# Shaping a helical minibinder against a DUF805 protein

The target is a DUF805 domain-containing protein from Sphingomonadaceae: MDVGEVLFAYRGRVGRLPFVATIAASWVLLFASRYDIRFVHFLAGLSQPALLGSMAMAAWIASAVMVKRLHDVGWSGLNTIWIALLALLGDPLDTSAPLLMGTAAVSIFAQLWLCIEPGARRANRFGNAAPLGG

The starting design is a 67-residue minibinder: SEDEKKLKALAKEFEKVSFIIFYLFMAILNAGIGSGLGKKLIKILEKEIKKHEKIFKEMQKIIKKLQ

Backbone model:
């Protein structure tokens, strides 16, 4: 499976290592864009269309990798919808808003489970076992 | 400072709107541009893009003020 297929394709399965790498990068960017004032100043210096395009590209990569990670454990890629929305709309660091913390925590636990859970060892309805041991 | 606080709040909202725009775009592609649902989603997308631009301009105003 080439890099283009790992990052952008929705078919197939992806193992734990590409998923962990993608999710860690996404969390770093999310936290920097929300909480790092220096990074916010940097972003505001870019054009609005460029920021929208960058965010769309990041969301595309994250969703494609998550869909394939779900496929690797035998689950429907549709679960990406609720996992991603709860992560986006929640706020794990806002101690004044317990509902937002809980919302984010549910998504974070699902993502942690996907980081740990071994993939199906055999071919499943979504494809062959991921190359890096699922 | 109050301006830095406001800037962080705007950045949080900007990020949220950016991802909502992506999910709307994906939903429109799945529903079909010509479908009734697709046309409704396109109107919502236009609203979110305008909101995105408004937030970005507010962020830039605060950053110029802080310079």
């Amino acid at each position: 499976m080439d890099v283009g297929e790992v990052l952008f394709a929705y078919r197939g399965r992806v193992g734990r290592l590409p998923f962990v790498a993608t999710i860690a990068a996404s969390w770093v960017l999310l936290f920097a864009s929300r909480y790092d004032i220096r990074f916010v100043h940097f972003l505001a210096g870019l054009s609005q269309p460029a920021l929208l395009g960058s965010m769309a590209m990041a969301a595309w990569i994250a969703s494609a990798v998550m869909v394939k990670r779900l496929h690797d454990v035998g689950w429907s890629g549709l679960n990406t919808i609720w996992i991603a929305l709860l992560a986006l709309l929640g706020d794990p660091l806002d101690t004044s808003a317990p509902l937002l913390m809980g919302t984010a925590a549910v998504s974070i636990f699902a993502q942690l489970w996907l980081c740990i859970e071994p993939g199906a060892r055999r071919a499943n309805r979504f494809g062959n076992a991921a190359p890096l041991g699922g | 400072s109050e301006d830095e606080k406001k800037l962080k709040a705007l950045a949080k909202e900007f990020e949220k709107v950016s991802f909502i725009i992506f999910y709307l775009f994906m939903a429109i592609l799945n529903a079909g541009i010509g479908s009734g649902l697709g046309k409704k989603l396109i109107k919502i997308l236009e609203k979110e893009i305008k909101k995105h631009e408004k937030i970005f301009k507010e962020m830039q105003k605060i950053i110029k003020k802080l310079q």

The site is mostly helical and hydrophobic. The binder's first helix runs from target I37 and V40, past charged R34 and D91, to a nonpolar surface around L52, M55, A56, A59 and W60. Its second helix meets the target between H41 and L52.

Nothing here is measured: the structures are predictions, and each effect on binding is a computed judgment of the modelled interface. Each variant is compared with its parent, the best design so far, and its mutations carry forward only if it improves on that parent.

## The first helix and its charged edge

K16Y, in the first helix, leaves predicted binding about the same. The lysine only grazes target L88 and L89, while the tyrosine rests against L89. Nearby, binder K12 gains contact with L89 but loses its salt bridge to target D91 and approaches the like-charged R34, so gains and losses may cancel.

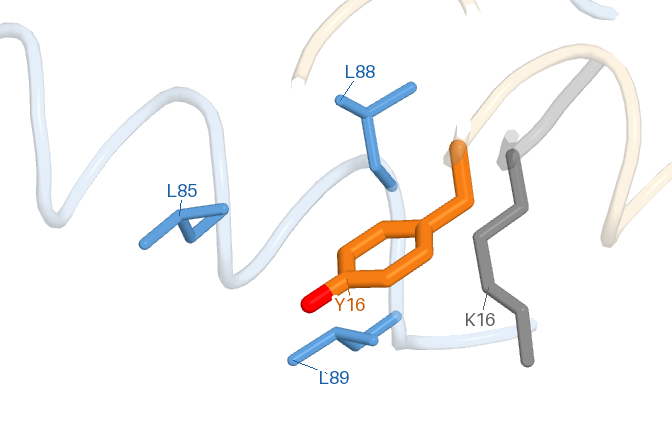
K16Y beside target L85, L88 and L89, with the old side chain gray, the new one orange and target residues blue. The close-ups each come from a single predicted structure, whose polar contacts are dashed; only those that persist from model to model count as bonds in the text.

A turn earlier, K12I gives neither a better nor a poorer predicted binder. Isoleucine keeps the lysine's packing against target R34 but cannot form its salt bridge to D91, which suggests that this charge pair is dispensable.

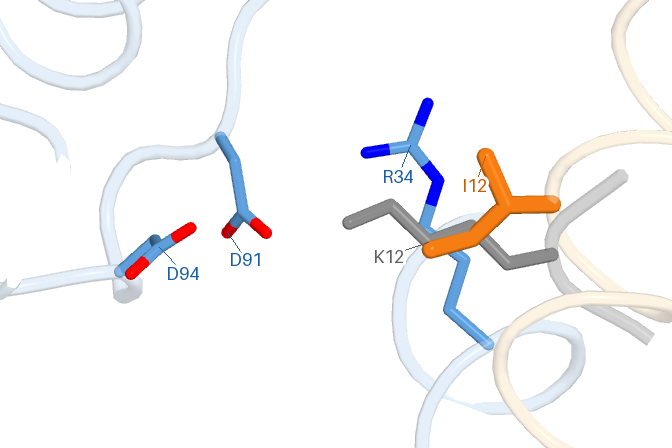
K12I with target R34, D91 and D94.

M26L, farther along the helix, also makes little difference to predicted binding. Neither side chain touches the target consistently in this pose, so the swap has little to act on.

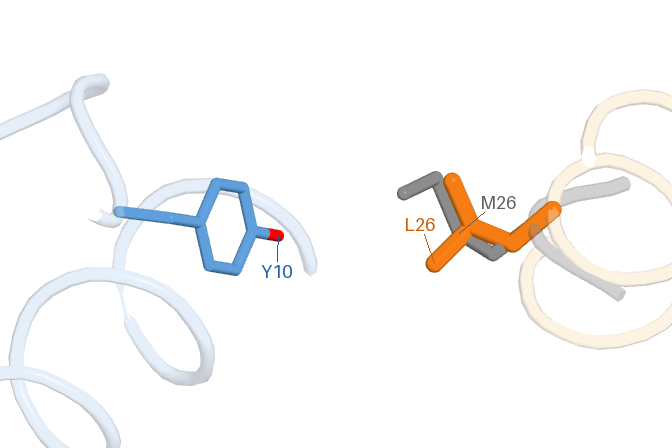
M26L with target Y10.

The combination of F19I, I63A and L66Y is a comparable predicted binder to its parent. At binder position 19, isoleucine keeps target L88 but loses the ring's contacts with M55 and A59. On the second helix, A63 only brushes target H41 and A44, where isoleucine packed, while Y66 settles against H41 more fully than leucine did. The tyrosine may offset some lost packing, though the effects cannot be separated.

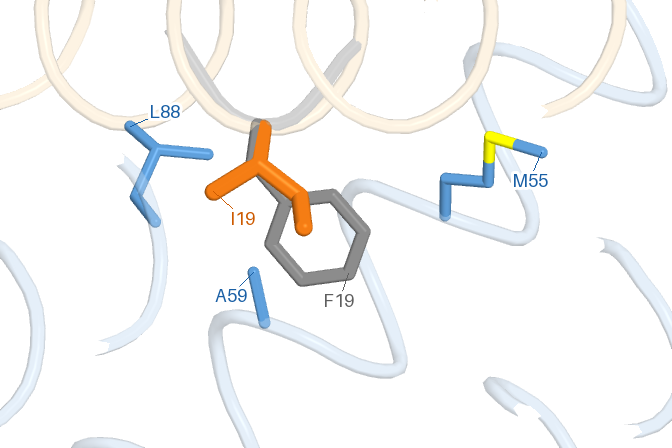
F19I with target M55, A59 and L88.

## Along the hydrophobic face

With I21W, predicted binding is again level. The first-helix isoleucine touches target L52, and tryptophan extends that to M55 and A56. The pose shifts, however, and binder L7 and E15 lose their packing on target V40 and L30. Covering more surface locally need not improve the whole interface.

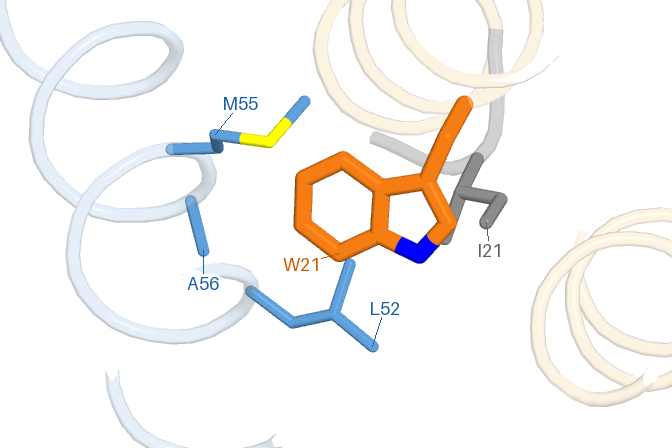
I21W with target L52, M55 and A56.

F25L makes a far better predicted binder and becomes the parent. The phenylalanine, on the first helix, has no stable partner, whereas leucine lies against target A56 and A59. The binder repositions, with its F19 leaving target A59 for A87 and P92, and its I21 reaching M55. Small alanines let a neighboring helix come close, and leucine may fit them well, though the benefit could come from the new pose as a whole.

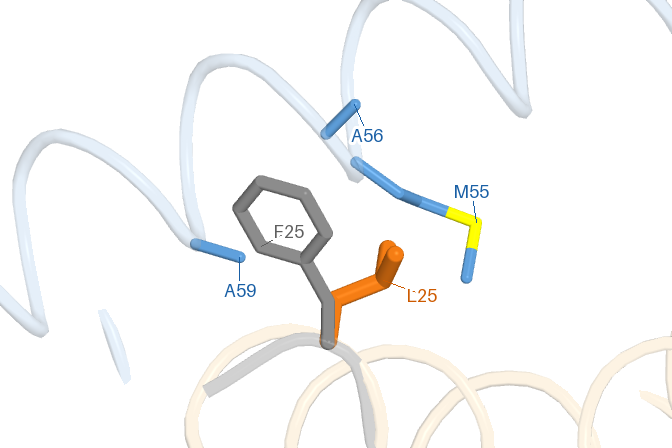
F25L with target M55, A56 and A59, the old binder overlaid on the new pose.

A11L, early in the first helix, yields a poorer predicted binder. Alanine's contact is with target V40, and leucine adds S33 and L43. But the pose moves again, and binder F19 and I21 give up the contacts they just gained. Extra bulk at this end may lever the helix out of its preferred seat.

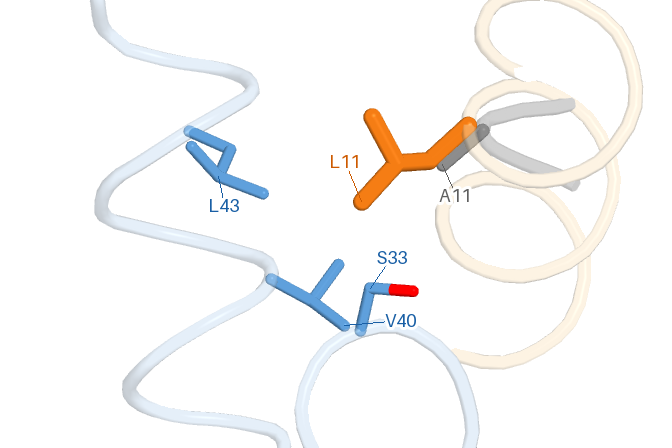
A11L with target S33, V40 and L43, the old binder overlaid on the new pose.

Near the other end of that helix, L29F gives a better predicted binder and is kept alongside F25L. Both side chains contact target A59 and W60, so no new partner explains the gain. The broad aromatic ring may simply fit more snugly beside the tryptophan.

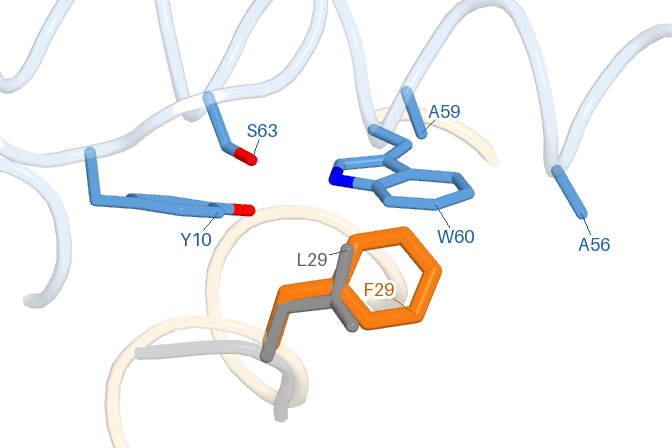
L29F with target Y10, A56, A59, W60 and S63.

A11T is on a par with this parent as a predicted binder. Alanine now only skims target S33, I37 and V40, and threonine makes firmer contact with S33. Being smaller than leucine, it may fit without displacing the helix.

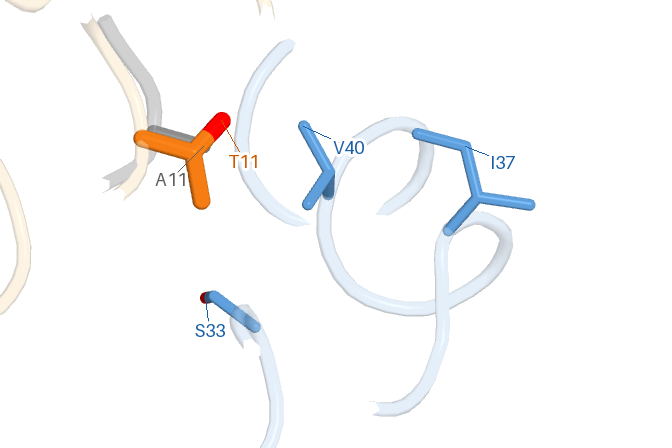
A11T with target S33, I37 and V40.

## The middle of the interface and its flanks

Together, S18D, Y23N and N30A produce a better predicted binder, and all three first-helix mutations carry forward. Aspartate packs against target M55, which serine hardly reached. Asparagine 23 keeps target A84 and L88 but gives up the tyrosine's contact with A87 and its hydrogen bonds to W27 and Q111. Alanine 30 keeps target T80 and releases I81, which binder A31 and L37 now touch. Smaller side chains may let this flank settle closer, but no single mutation can take the credit.

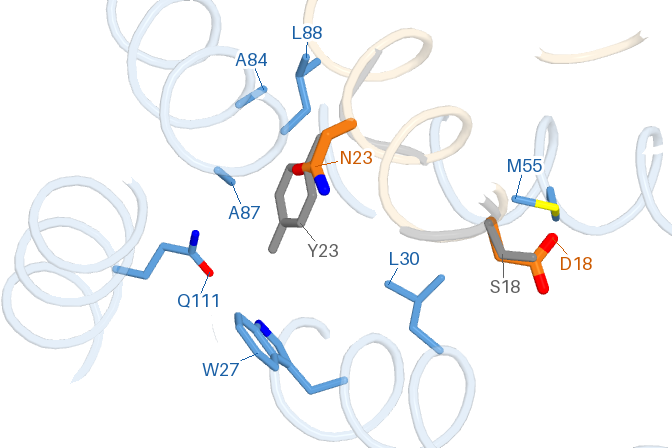
Y23N and S18D with target W27, L30, M55, A84, A87, L88 and Q111.

Predicted binding holds steady with F22M. In the middle of the first helix, the phenylalanine spans target S26, L30, A58, A59 and A62. Methionine loses S26 and A62 but adds M55, so a long, flexible hydrophobic chain seems an adequate substitute.

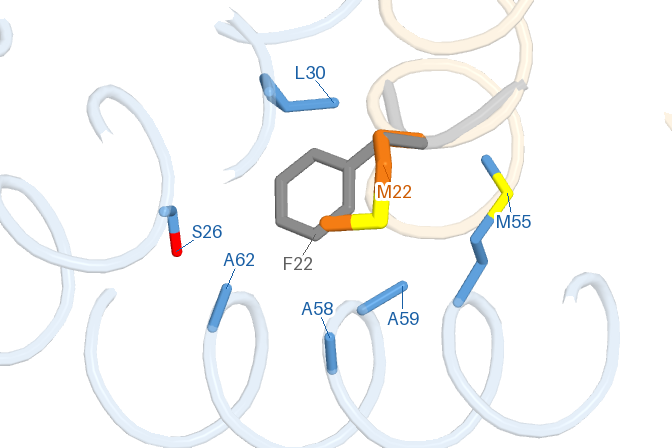
F22M with target S26, L30, M55, A58, A59 and A62.

E15S results in a similar predicted binder. The glutamate lies against target F31 and forms a salt bridge with R34. Serine instead hydrogen-bonds to R34 and the backbone of L30, and these polar contacts may stand in for the charge pair.

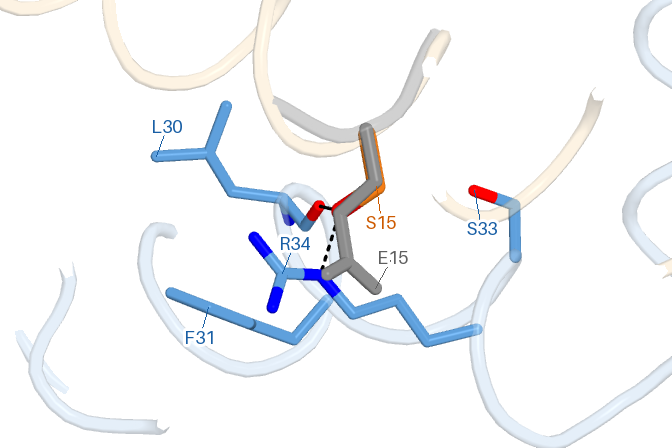
E15S with target L30, F31, S33 and R34.

L25Y brings no clear change in predicted binding. Tyrosine retains leucine's contacts with target A56 and A59, adds M55, and hydrogen-bonds to the backbone of L52. Since a ring is tolerated in this parent, size alone is unlikely to explain the earlier gain from F25L.

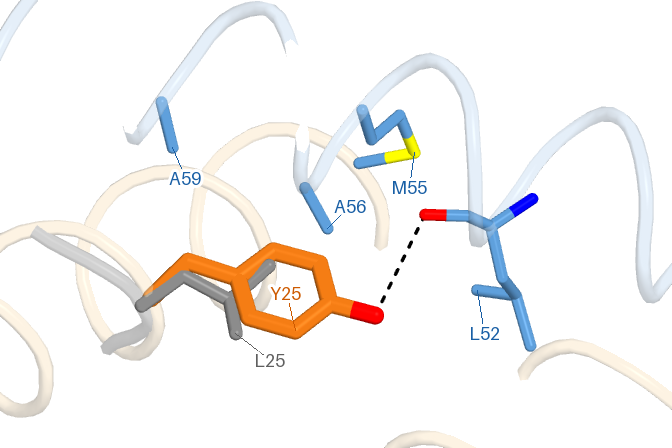
L25Y with target L52, M55, A56 and A59.

The D18E variant is an equivalent predicted binder, too. Both acidic side chains rest against target M55 without forming a salt bridge, and glutamate's extra methylene finds no new partner.

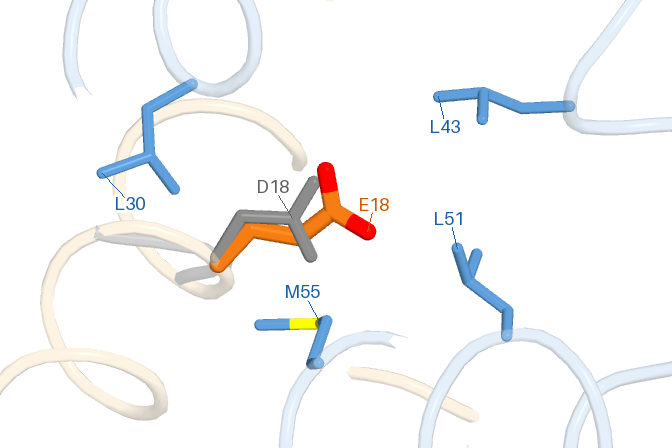
D18E with target L30, L43, L51 and M55.

Combining I21K, M26K and F29Y makes a far poorer predicted binder. In the parent, I21 touches target M55 and F29 touches A59 and W60, while M26, initially unengaged, now sits against target A59, A62, S63 and M66. The variant cannot be placed reliably, so its contacts are unknown. Burying two lysines on a largely nonpolar surface is a plausible cause, but the tyrosine may contribute.

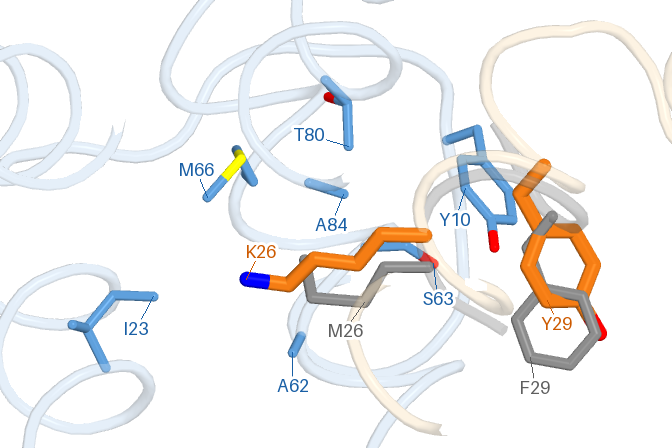
M26K and F29Y overlaid on the parent's pose, with target Y10, I23, A62, S63, M66, T80 and A84.

At the end of the first helix, A31S leaves predicted binding essentially unchanged. Alanine and serine both touch target I81, and the added hydroxyl gains no hydrogen bond to the target.

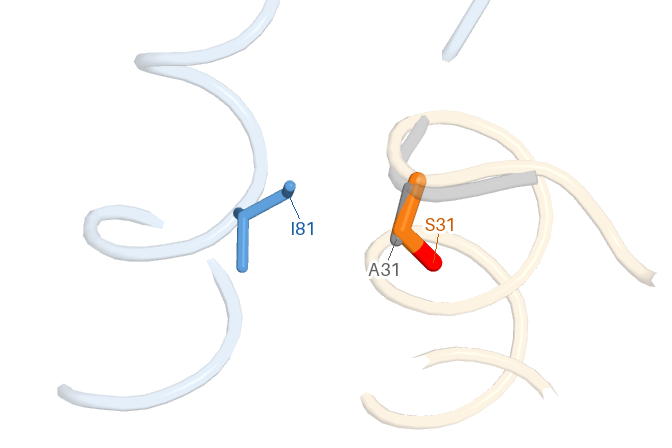
A31S with target I81.

A variant carrying F22L, F29Y and I63S is a poorer predicted binder. Leucine 22 keeps target A58 and A59 but loses S26, L30 and A62. Tyrosine 29 holds on to A59 and W60, adding S63 and a hydrogen bond to the backbone of A56. On the second helix, serine 63 trades packing on target V40 and H41 for a hydrogen bond to H41. The new polar contacts may not repay the lost hydrophobic ones, although the blame cannot be assigned to one mutation.

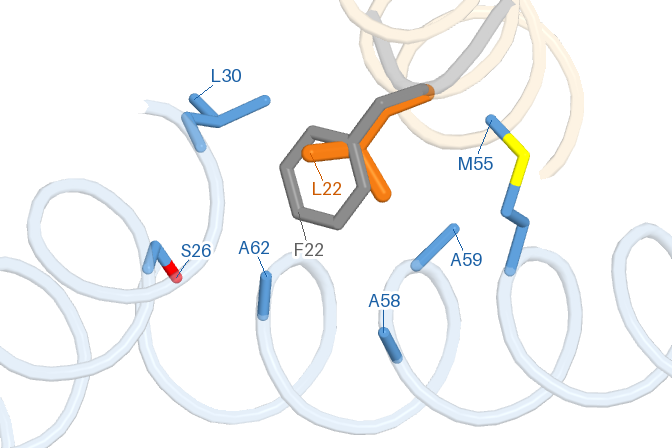
F22L with target S26, L30, M55, A58, A59 and A62.

K16R, on the first helix's charged edge, roughly matches the parent in predicted binding. The lysine by now forms a salt bridge with target D91. Arginine instead leans on D91 and hydrogen-bonds to the backbones of L88 and G90, apparently an even exchange.

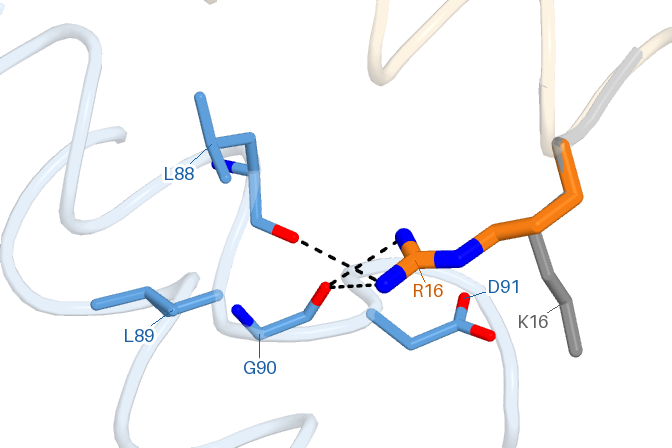
K16R with target L88, L89, G90 and D91.

## The whole interface

The best design, a far better predicted binder than the start, carries S18D, Y23N, F25L, L29F and N30A: SEDEKKLKALAKEFEKVDFIIFNLLMAIFAAGIGSGLGKKLIKILEKEIKKHEKIFKEMQKIIKKLQ

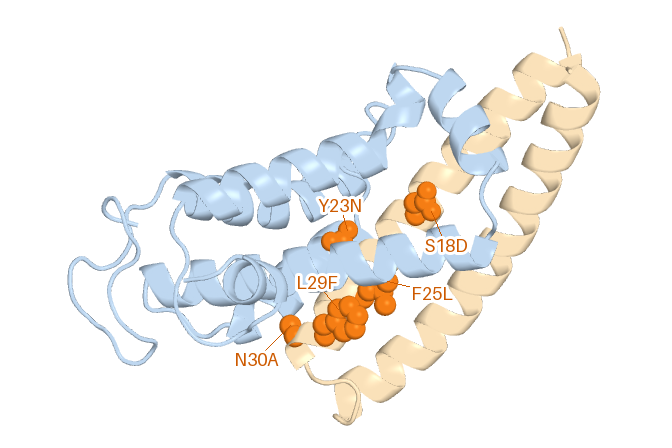
The final complex, with the target pale blue, the binder pale orange and side chains that differ from the start as orange spheres.

The predictions favor a hydrophobic first-helix face, built from binder F19, I21, F22, L25, M26 and F29 and centered on target M55 through M66. The clearest evidence supports leucine at 25, against target A56 and A59, and phenylalanine at 29, beside W60. Once this pose is established, tyrosine serves about as well at 25, as does methionine at 22. On the second helix, binder F56, M59 and I63 cover the target from V40 to L51, while binder H52 and Q60 supply hydrogen bonds.

On the flanks, the predictions favor binder D18, N23 and A30 as a set, with either acid accepted at 18 and alanine or serine at 31. The edge facing target R34 and D91 is forgiving: none of the salt bridges from binder positions 12, 15 or 16 appears essential.

They disfavor a bulky leucine at binder position 11, lysines at 21 and 26 in combination with Y29, and smaller side chains at 22 and 63, also with Y29. Extra contacts alone are a poor guide to predicted binding here, and what seems to count is how well the hydrophobic face sits on the target.